The surface this binder covers is a stretch of loop and the side of a short helix on a glycosyltransferase family A protein from Microcystis aeruginosa. The binder is a 123-residue nanobody, and each chain is numbered sequentially, with no antibody numbering scheme. The structures and binding effects described here all come from computation, and none has been measured.

Target sequence: MLASFNQPILSIVSPTIGNFSGYWLQQLLSVQGNVEFILVYPPGTTAAFIADPRVKILYSLYKGETPQRAFGLMNATGQYILALDDDDFVHPDVVSHIPHPQLSHKLSPSRDLSKNT

Starting nanobody: QVQLVESGGGLVQAGGSLRLSCTASGRTSGIQVMAWFRQAPGKERDRVSAINPKFGVTWYHDSVKGRFTISRDNAKNTVYLQMNSLKPEDTAVYYCAASRLLAADDESEYDYWGQGTQVTVSS

A model of the two together, with the target as the first chain:
């Protein structure tokens, strides 16, 4: 018996050390649709519990934003990938705007989005 | 308004088991996380376990992993804490708590609290 497979439309990859605000996290989780949220922590840290099943917690092999981002990108399964710092925001309807999503805050929208290949 | 009612506490010998129940009533549709906290005499209140009732995502404090299991019965708006292999160190008042936040770690992020139920583990 085969289980259904449902690839996310979008992977949002966020390197972090866990110092993000509660406001950032609430806005992130308000994103609608078939999305995975990949939070990448450095080794030796402890991630907070996040009770959203779309959230995946990863621990990179090395400290640093670059290796943490790279580890998240390697593990992303979505059709499209958005790299999002843990102090930047994205519109809750971002999936409906692919390939040209609108960011709700600091980042230039569509330039952070890439097709997963 | 949400009310939480705990039950199942009591006195048990070390190595024994207890099952705590917490039933939620009122406007429960906004609850994202239900959790068990405990407070031993002279200690701070610490989170023991948590669950998202809708999706079944669970969390355990390292001190109880492998011994305690949190579960839910959504038809009854009830979460359970099955406590096995109990130790004297597990003696505490156990509180059920609920939050409207998906990332509720600190006790200040829990909106609703039960009255607590005493668990005493004798050696």
């Amino acid at each position: 018996m085969l289980a259904s497979f449902n690839q996310p439309i979008l992977s949002i990859v966020s390197p972090t050390i866990g110092n993000f605000s509660g406001y950032w996290l609430q806005q992130l989780l308000s994103v609608q649709g078939n999305v995975e949220f990949i939070l990448v922590y450095p080794p030796g840290t402890t991630a907070a519990f996040i009770a959203d099943p779309r959230v995946k917690i990863l621990y990179s092999l090395y400290k640093g934003e670059t290796p943490q981002r790279a580890f998240g990108l390697m593990n992303a399964t979505g059709q499209y990938i958005l790299a999002l710092d843990d102090d930047d925001f994205v519109h809750p309807d971002v999936v409906s705007h692919i390939p040209h999503p609108q960011l709700s805050h600091k980042l230039s929208p569509s330039r952070d989005l890439s097709k997963n290949t | 308004q949400v009310q939480l009612v705990e039950s199942g506490g009591g006195l048990v010998q070390a190595g024994g088991s207890l099952r705590l129940s917490c039933t939620a009533s009122g406007r429960t549709s906004g609850i994202q996380v239900m959790a068990w906290f405990r407070q031993a005499p002279g200690k701070e209140r610490d989170r023991v376990s948590a669950i998202n009732p809708k999706f079944g995502v669970t969390w355990y404090h390292d001190s109880v992993k492998g011994r305690f299991t949190i579960s839910r019965d959504n038809a009854k708006n009830t979460v359970y804490l099955q406590m096995n292999s109990l130790k004297p160190e597990d003696t505490a008042v156990y509180y059920c708590a609920a939050s409207r936040l998906l990332a509720a770690d600190d006790e200040s992020e829990y909106d609703y609290w039960g009255q607590g139920t005493q668990v005493t583990v004798s050696s």

Each variant is built on the baseline, the best design so far, and compared with it. Edits are always to the nanobody, in its binding loops (CDRs). The starting design has no reliably placed complex, so its contacts are unknown.

## Variant 1: position 105

What happens when D105A removes a negative charge from CDR3? The binder's Asp105 has no known partner.

Result: Predicted affinity falls. The pose remains uncertain, so the loss cannot be traced to a contact.

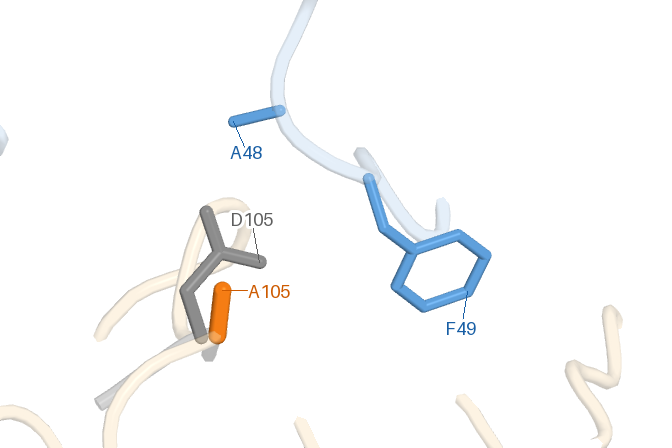
D105A near the target's Ala48 and Phe49, with the old side chain in gray, the new one in orange and target residues in blue. The close-ups each come from a single predicted structure, whose polar contacts are dashed; the discussion ignores those that don't recur across predictions.

## Variant 2: position 59

How does W59A, which strips a large aromatic ring from CDR2, affect binding?

Result: The edit is predicted to weaken binding. Neither version settles on the target, leaving the role of the binder's Trp59 unclear.

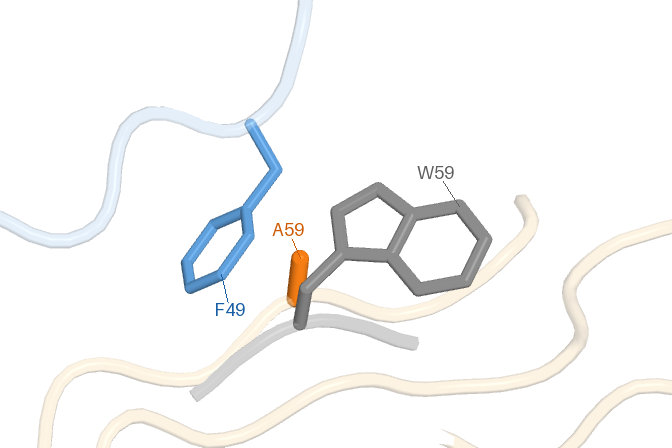
W59A beside the target's Phe49.

## Variant 3: positions 102 and 105

What about L102K/D105L, which adds a positive charge to CDR3 and swaps a negative one for a hydrophobic side chain?

Result: Predicted affinity drops. There is still no dependable pose, and the two effects cannot be separated.

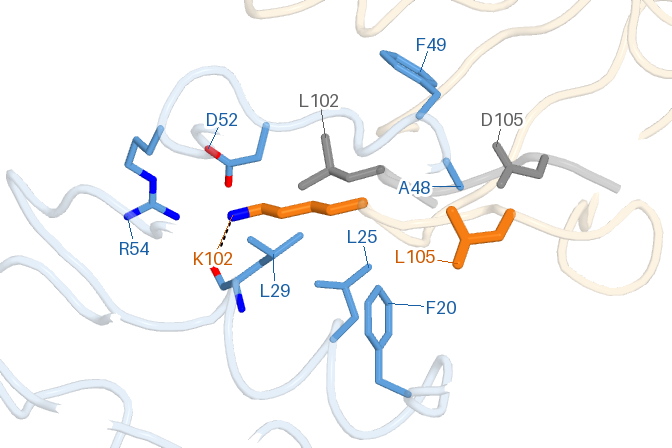
L102K/D105L with target residues including Leu25, Leu29, Ala48, Phe49 and Asp52.

## Variant 4: positions 55, 58 and 102

F55L/T58V/L102V shrinks two hydrophobic side chains and removes a hydroxyl. How does that mix fare?

Result: These edits are predicted to weaken binding, and no trustworthy structure emerges to explain why.

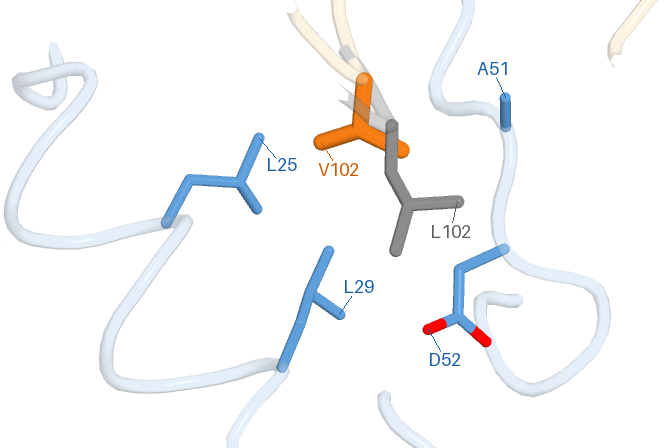
L102V with the target's Leu25, Leu29, Ala51 and Asp52.

## Variant 5: positions 52, 55 and 102

N52D/F55P/L102F puts an acid and a rigid proline in CDR2 and an aromatic ring in CDR3. What follows?

Result: Predicted affinity falls. The binder's placement is again uncertain, and no single edit can be blamed.

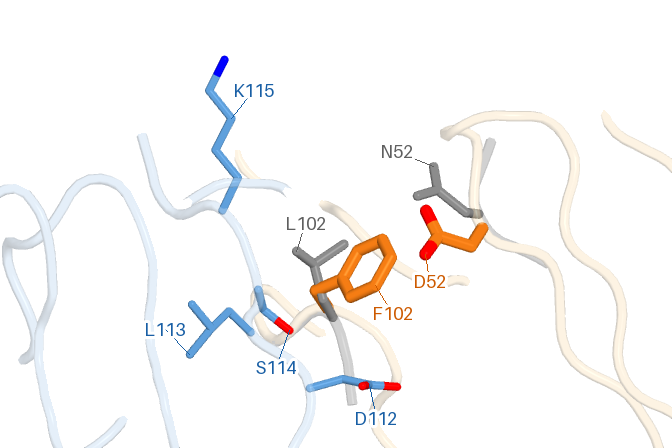
N52D and L102F near the target's Asp112, Leu113, Ser114 and Lys115, with the old binder laid onto the new pose.

## Variant 6: positions 58, 101 and 102

What is the effect of T58Y/L101S/L102F, which brings in two aromatic rings and a small polar residue?

Result: The combination is predicted to weaken binding, with no settled interface to interpret.

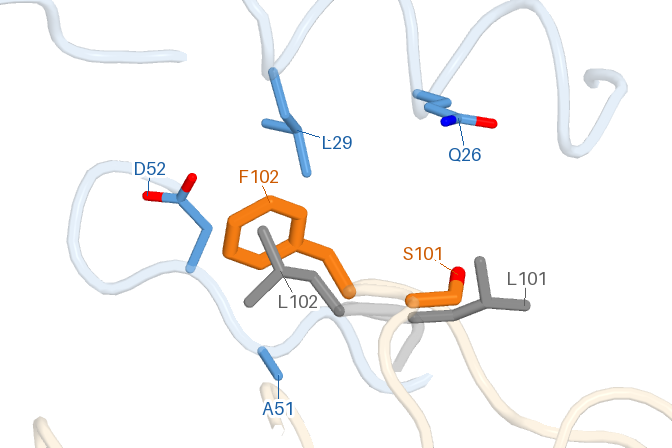
L101S and L102F with the target's Gln26, Leu29, Ala51 and Asp52.

## Variant 7: position 101

Does it matter if L101F turns a CDR3 leucine, whose contacts are unknown, into an aromatic residue?

Result: Predicted affinity is about the same. The binder's Phe101 makes no consistent contact with the target, which may explain the indifference.

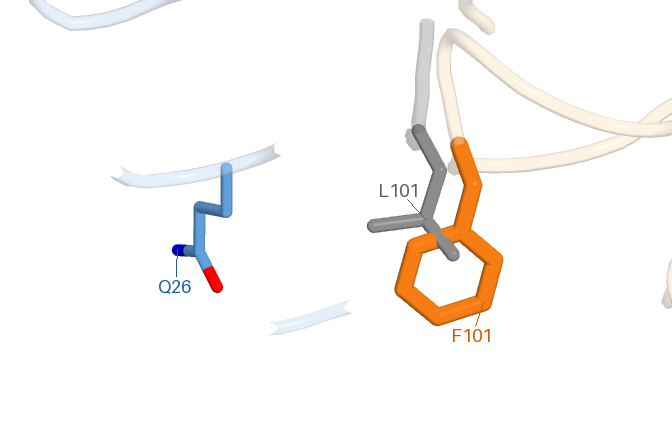
L101F near the target's Gln26.

## Variant 8: position 57

V57L lengthens a hydrophobic side chain in CDR2 by one carbon. How does binding respond?

Result: Predicted affinity goes down, for reasons the uncertain pose cannot reveal. The starting design is still the baseline.

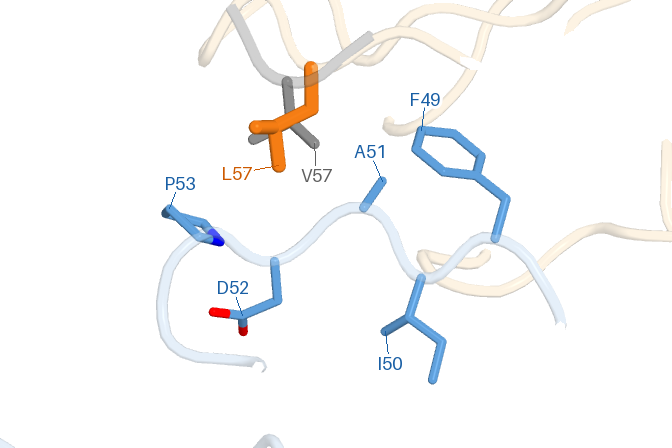
V57L beside the target loop from Phe49 to Pro53.

## Variant 9: positions 52 and 58

What happens when N52S/T58S shortens two polar CDR2 residues, neither with a known contact, to serine?

Result: The pair is predicted to strengthen binding and becomes the baseline. The nanobody now has a credible pose, with its Ser52 resting on the target's Ala51 and its Ser58 only grazing the target's Phe49. Smaller side chains may let CDR2 approach the target loop more closely, though neither edit is tested alone.

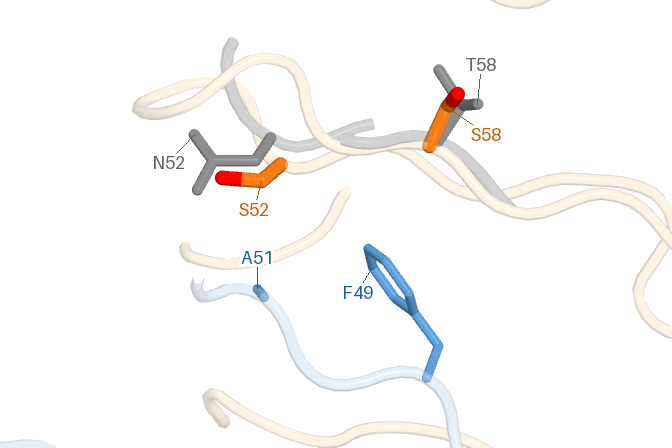
N52S/T58S with the target's Phe49 and Ala51.

## Variant 10: position 55

The binder's Phe55 lies against the target's Asp52 and Pro53. What does F55E do there?

Result: Predicted affinity falls sharply, and the pose becomes unreliable. Aromatic rings stack well on proline, and this baseline may depend on that contact. The edit also brings an acid near the target's Asp52.

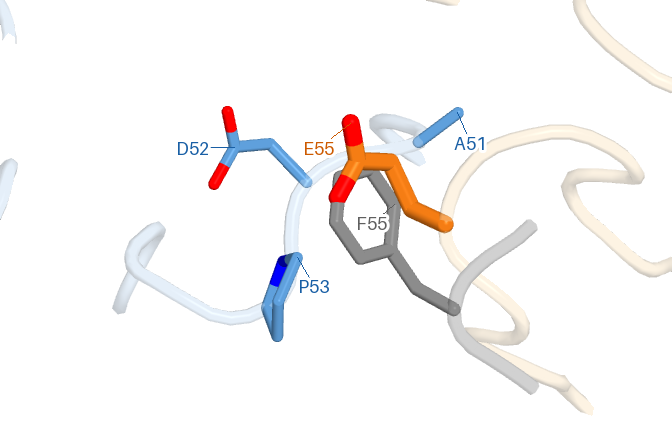
F55E with the target's Ala51, Asp52 and Pro53.

## Variant 11: position 57

The binder's Val57 touches the target's Phe49 and Pro53. How does the polar amide of V57N compare?

Result: Predicted affinity rises, and V57N is carried forward. Asn57 keeps both contacts and adds a hydrogen bond to the backbone of the target's Ile50. Elsewhere, the binder's Ser52, Phe55 and Leu102 gain contacts with the target's Phe49, Ala51 and Gln26, respectively. Loops often leave backbone groups exposed, and bonding to one probably helps seat the whole binder.

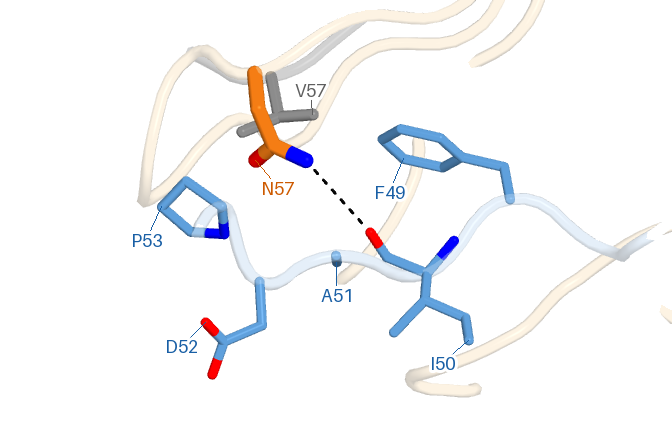
V57N against the target's Phe49, Ile50, Ala51, Asp52 and Pro53.

## Variant 12: position 57

N57D keeps the shape of the residue that touches the target's Phe49 and Pro53 and bonds to its Ile50 backbone. What difference does a charge make?

Result: The edit is predicted to weaken binding greatly, and the binder no longer has a clear placement. Aspartate lacks the amide NH2 that can donate a hydrogen bond to a backbone carbonyl. Its charge may also be unwelcome near the target's Asp52.

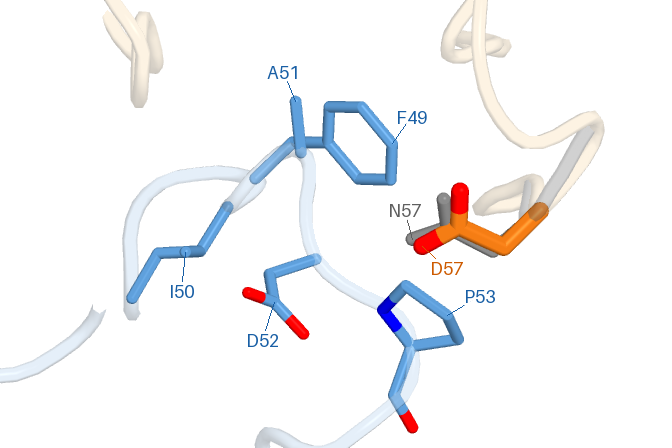
N57D with the target's Phe49 to Pro53, the variant laid onto the earlier design's pose.

## Variant 13: positions 50, 55 and 59

The binder's Ala50 and Trp59 both touch the target's Phe49, while its Phe55 covers the target's Ala51, Asp52 and Pro53. What comes of A50V/F55E/W59Q?

Result: Together the edits are predicted to strengthen binding, and all three join the baseline. Each new residue keeps its predecessor's partners, and the binder's Asn57 now reaches the target's Asp52 too. Valine may fit more snugly against the Phe49 ring, but no edit can be credited individually.

F55E, so costly in variant 10, is accommodated here. Perhaps Asn57 or the two accompanying edits make the Phe55 ring dispensable.

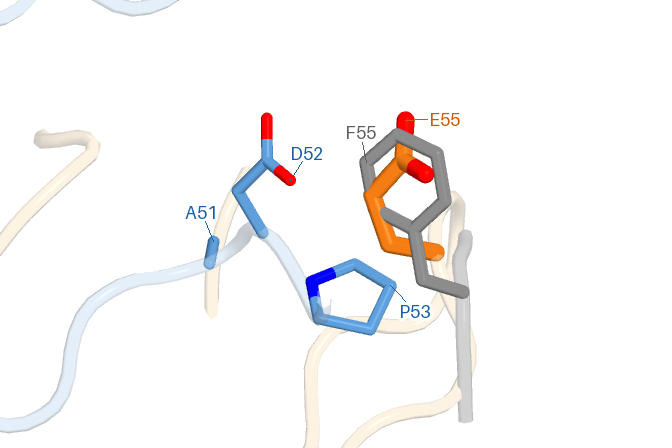
F55E with the target's Ala51, Asp52 and Pro53.

## Variant 14: positions 55 and 102

The binder's Glu55 contacts the target's Ala51, Asp52 and Pro53. Its Leu102 touches the target's Gln26 and shares a backbone hydrogen bond with Ala51. How do the two positive charges of E55R/L102R fare?

Result: Predicted affinity falls. Arg102 keeps the backbone bond and gains a second hydrogen bond to the target's Ala51 and a salt bridge to its Asp52. It also trades Gln26 for Leu29 on the target helix, while Arg55 loses touch with Ala51. The new polar contacts may not repay the altered packing and the cost of pulling arginines out of water.

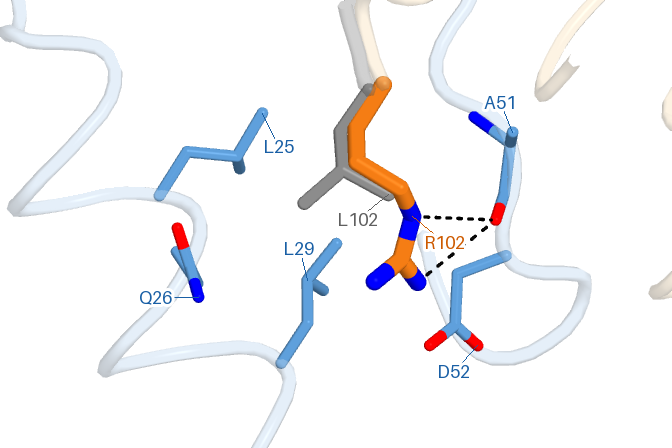
L102R with the target's Leu25, Gln26, Leu29, Ala51 and Asp52.

## Variant 15: positions 102, 104 and 105

In CDR3, Leu102 and Ala104 form backbone hydrogen bonds with the target's Ala51 and Phe49, respectively. Leu102 also touches the target's Gln26, and Asp105 rests on its Ala48. What does L102Q/A104E/D105Y do to this segment?

Result: Predicted affinity drops steeply, and the pose is lost. Backbone pairing needs the chains close together, and the new bulk or charge may interfere. Any of the three edits could be responsible.

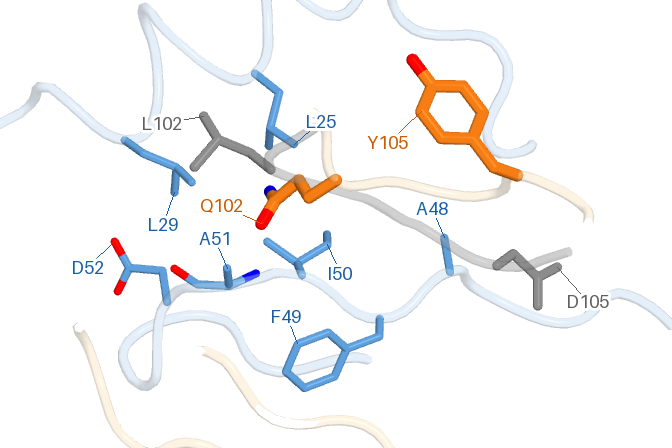
L102Q and D105Y with the target's Leu25, Leu29 and Ala48 to Asp52, the variant laid onto the earlier design's pose.

## Variant 16: position 57

The binder's Asn57 contacts the target's Phe49, Asp52 and Pro53 and bonds to the Ile50 backbone. What if N57V restores the original valine?

Result: The reversal is predicted to weaken binding substantially. Val57 still touches the target's Phe49 and Pro53, but the hydrogen bond and the Asp52 contact disappear. The binder's Ser52 also loses Phe49, and its Glu55 loses Ala51 and Asp52. As in variant 11, the amide seems to hold its neighbors against the target.

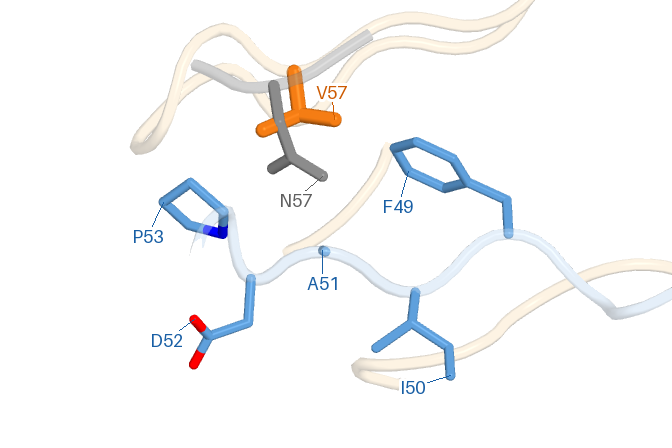
N57V beside the target loop from Phe49 to Pro53.

## Variant 17: position 104

The binder's Ala104 meets the target's Phe49 through a backbone hydrogen bond. What happens when A104W adds a large ring system?

Result: Predicted affinity plunges, and no reliable pose remains. Tryptophan is probably too big for a spot where the backbones run so close.

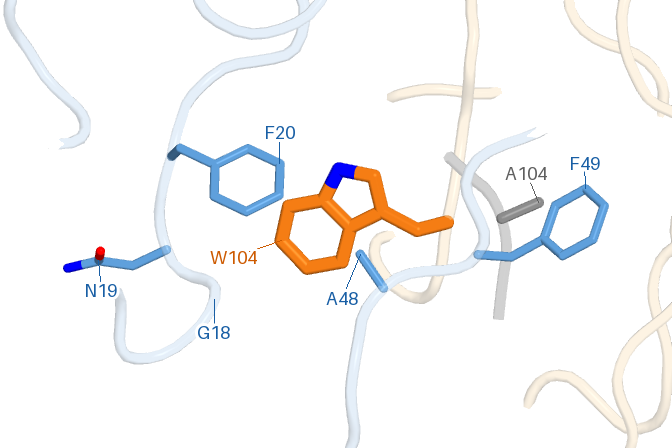
A104W with the target's Gly18, Asn19, Phe20, Ala48 and Phe49.

## Variant 18: position 52

The binder's Ser52 sits against the target's Phe49 and Ala51. How does the long, charged side chain of S52R behave there?

Result: The edit is predicted to weaken binding severely, leaving the binder's position uncertain. Arginine likely cannot fit the space that serine occupies, in keeping with the gain when this residue shrinks in variant 9.

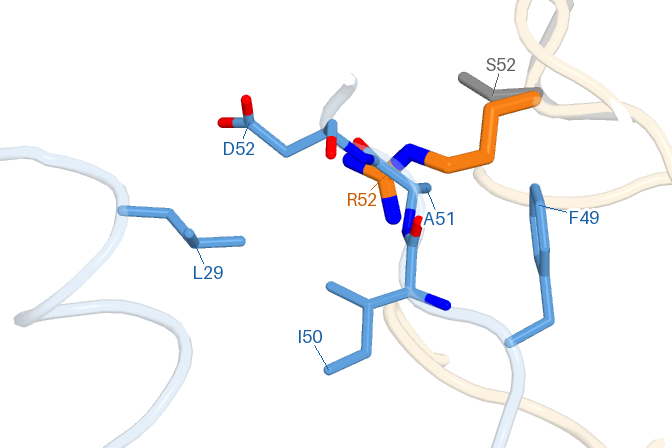
S52R with the target's Leu29 and Phe49 to Asp52, the variant laid onto the earlier design's pose.

## Variant 19: position 104

What happens when A104V adds two methyl groups to the binder residue whose backbone pairs with the target's Phe49?

Result: Predicted affinity rises, and the edit is kept. Val104 preserves the hydrogen bond and now presses against Phe49 as well, although the binder's Ser52 loses its contact with that residue. Valine seems large enough to add hydrophobic packing without the crowding suspected for tryptophan.

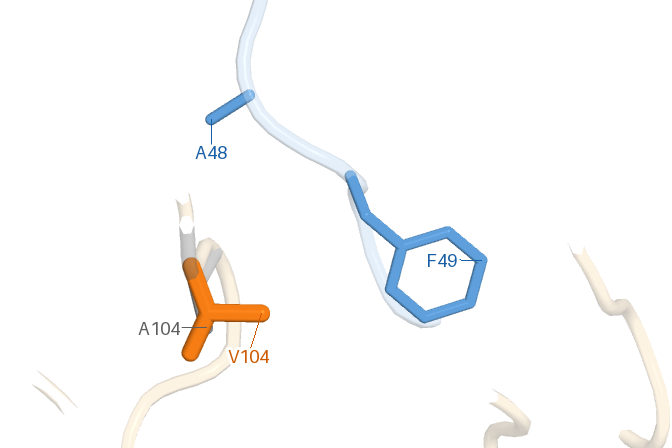
A104V with the target's Ala48 and Phe49.

## What this target wants

Variant 19 is the best design overall, carrying A50V/N52S/F55E/V57N/T58S/W59Q/A104V. It is predicted to bind far more strongly than the starting nanobody, and its interface is modelled with confidence.

Final nanobody: QVQLVESGGGLVQAGGSLRLSCTASGRTSGIQVMAWFRQAPGKERDRVSVISPKEGNSQYHDSVKGRFTISRDNAKNTVYLQMNSLKPEDTAVYYCAASRLLAVDDESEYDYWGQGTQVTVSS

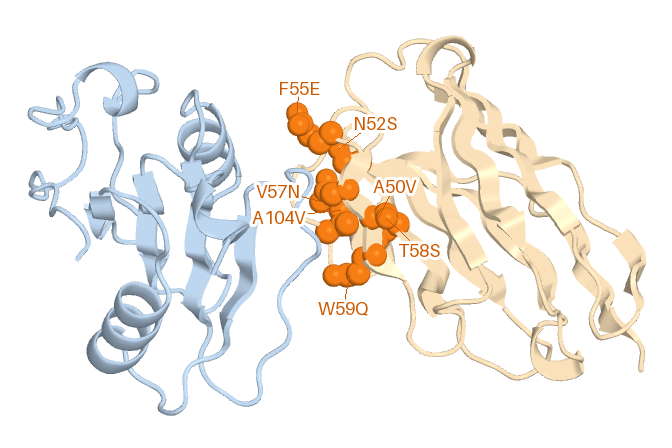
The final complex, with the target in pale blue, the binder in pale orange and side chains that differ from the start as orange spheres.

The predictions favor a binder that surrounds the target's Phe49 and pairs with the loop backbone beside it. The binder's Val33 in CDR1, Val50, Asn57 and Gln59 in CDR2, and Val104 in CDR3 all contact Phe49. Its Leu102 and Val104 form backbone hydrogen bonds with the target's Ala51 and Phe49, while Leu102 also touches Gln26 and Asp105 touches Ala48.

The clearest predicted preference is for a neutral amide at binder position 57. In the final design, asparagine bonds to the backbone of both Ile50 and Asp52 on the target, and valine and aspartate each fare much worse in its place. Position 104 favors a compact hydrophobic side chain, and position 52 a small one that fits against the target's Ala51.

Position 55 depends on context. Glutamate covers the target's Ala51 to Pro53 despite the like charge of Asp52, but is never shown to help alone. Leucine at 102 and aspartate at 105 outlast every substitution tried, though most of those come with other edits.

The predictions argue against bulky side chains at binder positions 52 and 104, and against an acid at 57. They also warn against judging by charge pairing alone, since the variant that gains a salt bridge to the target's Asp52 is predicted to bind more weakly.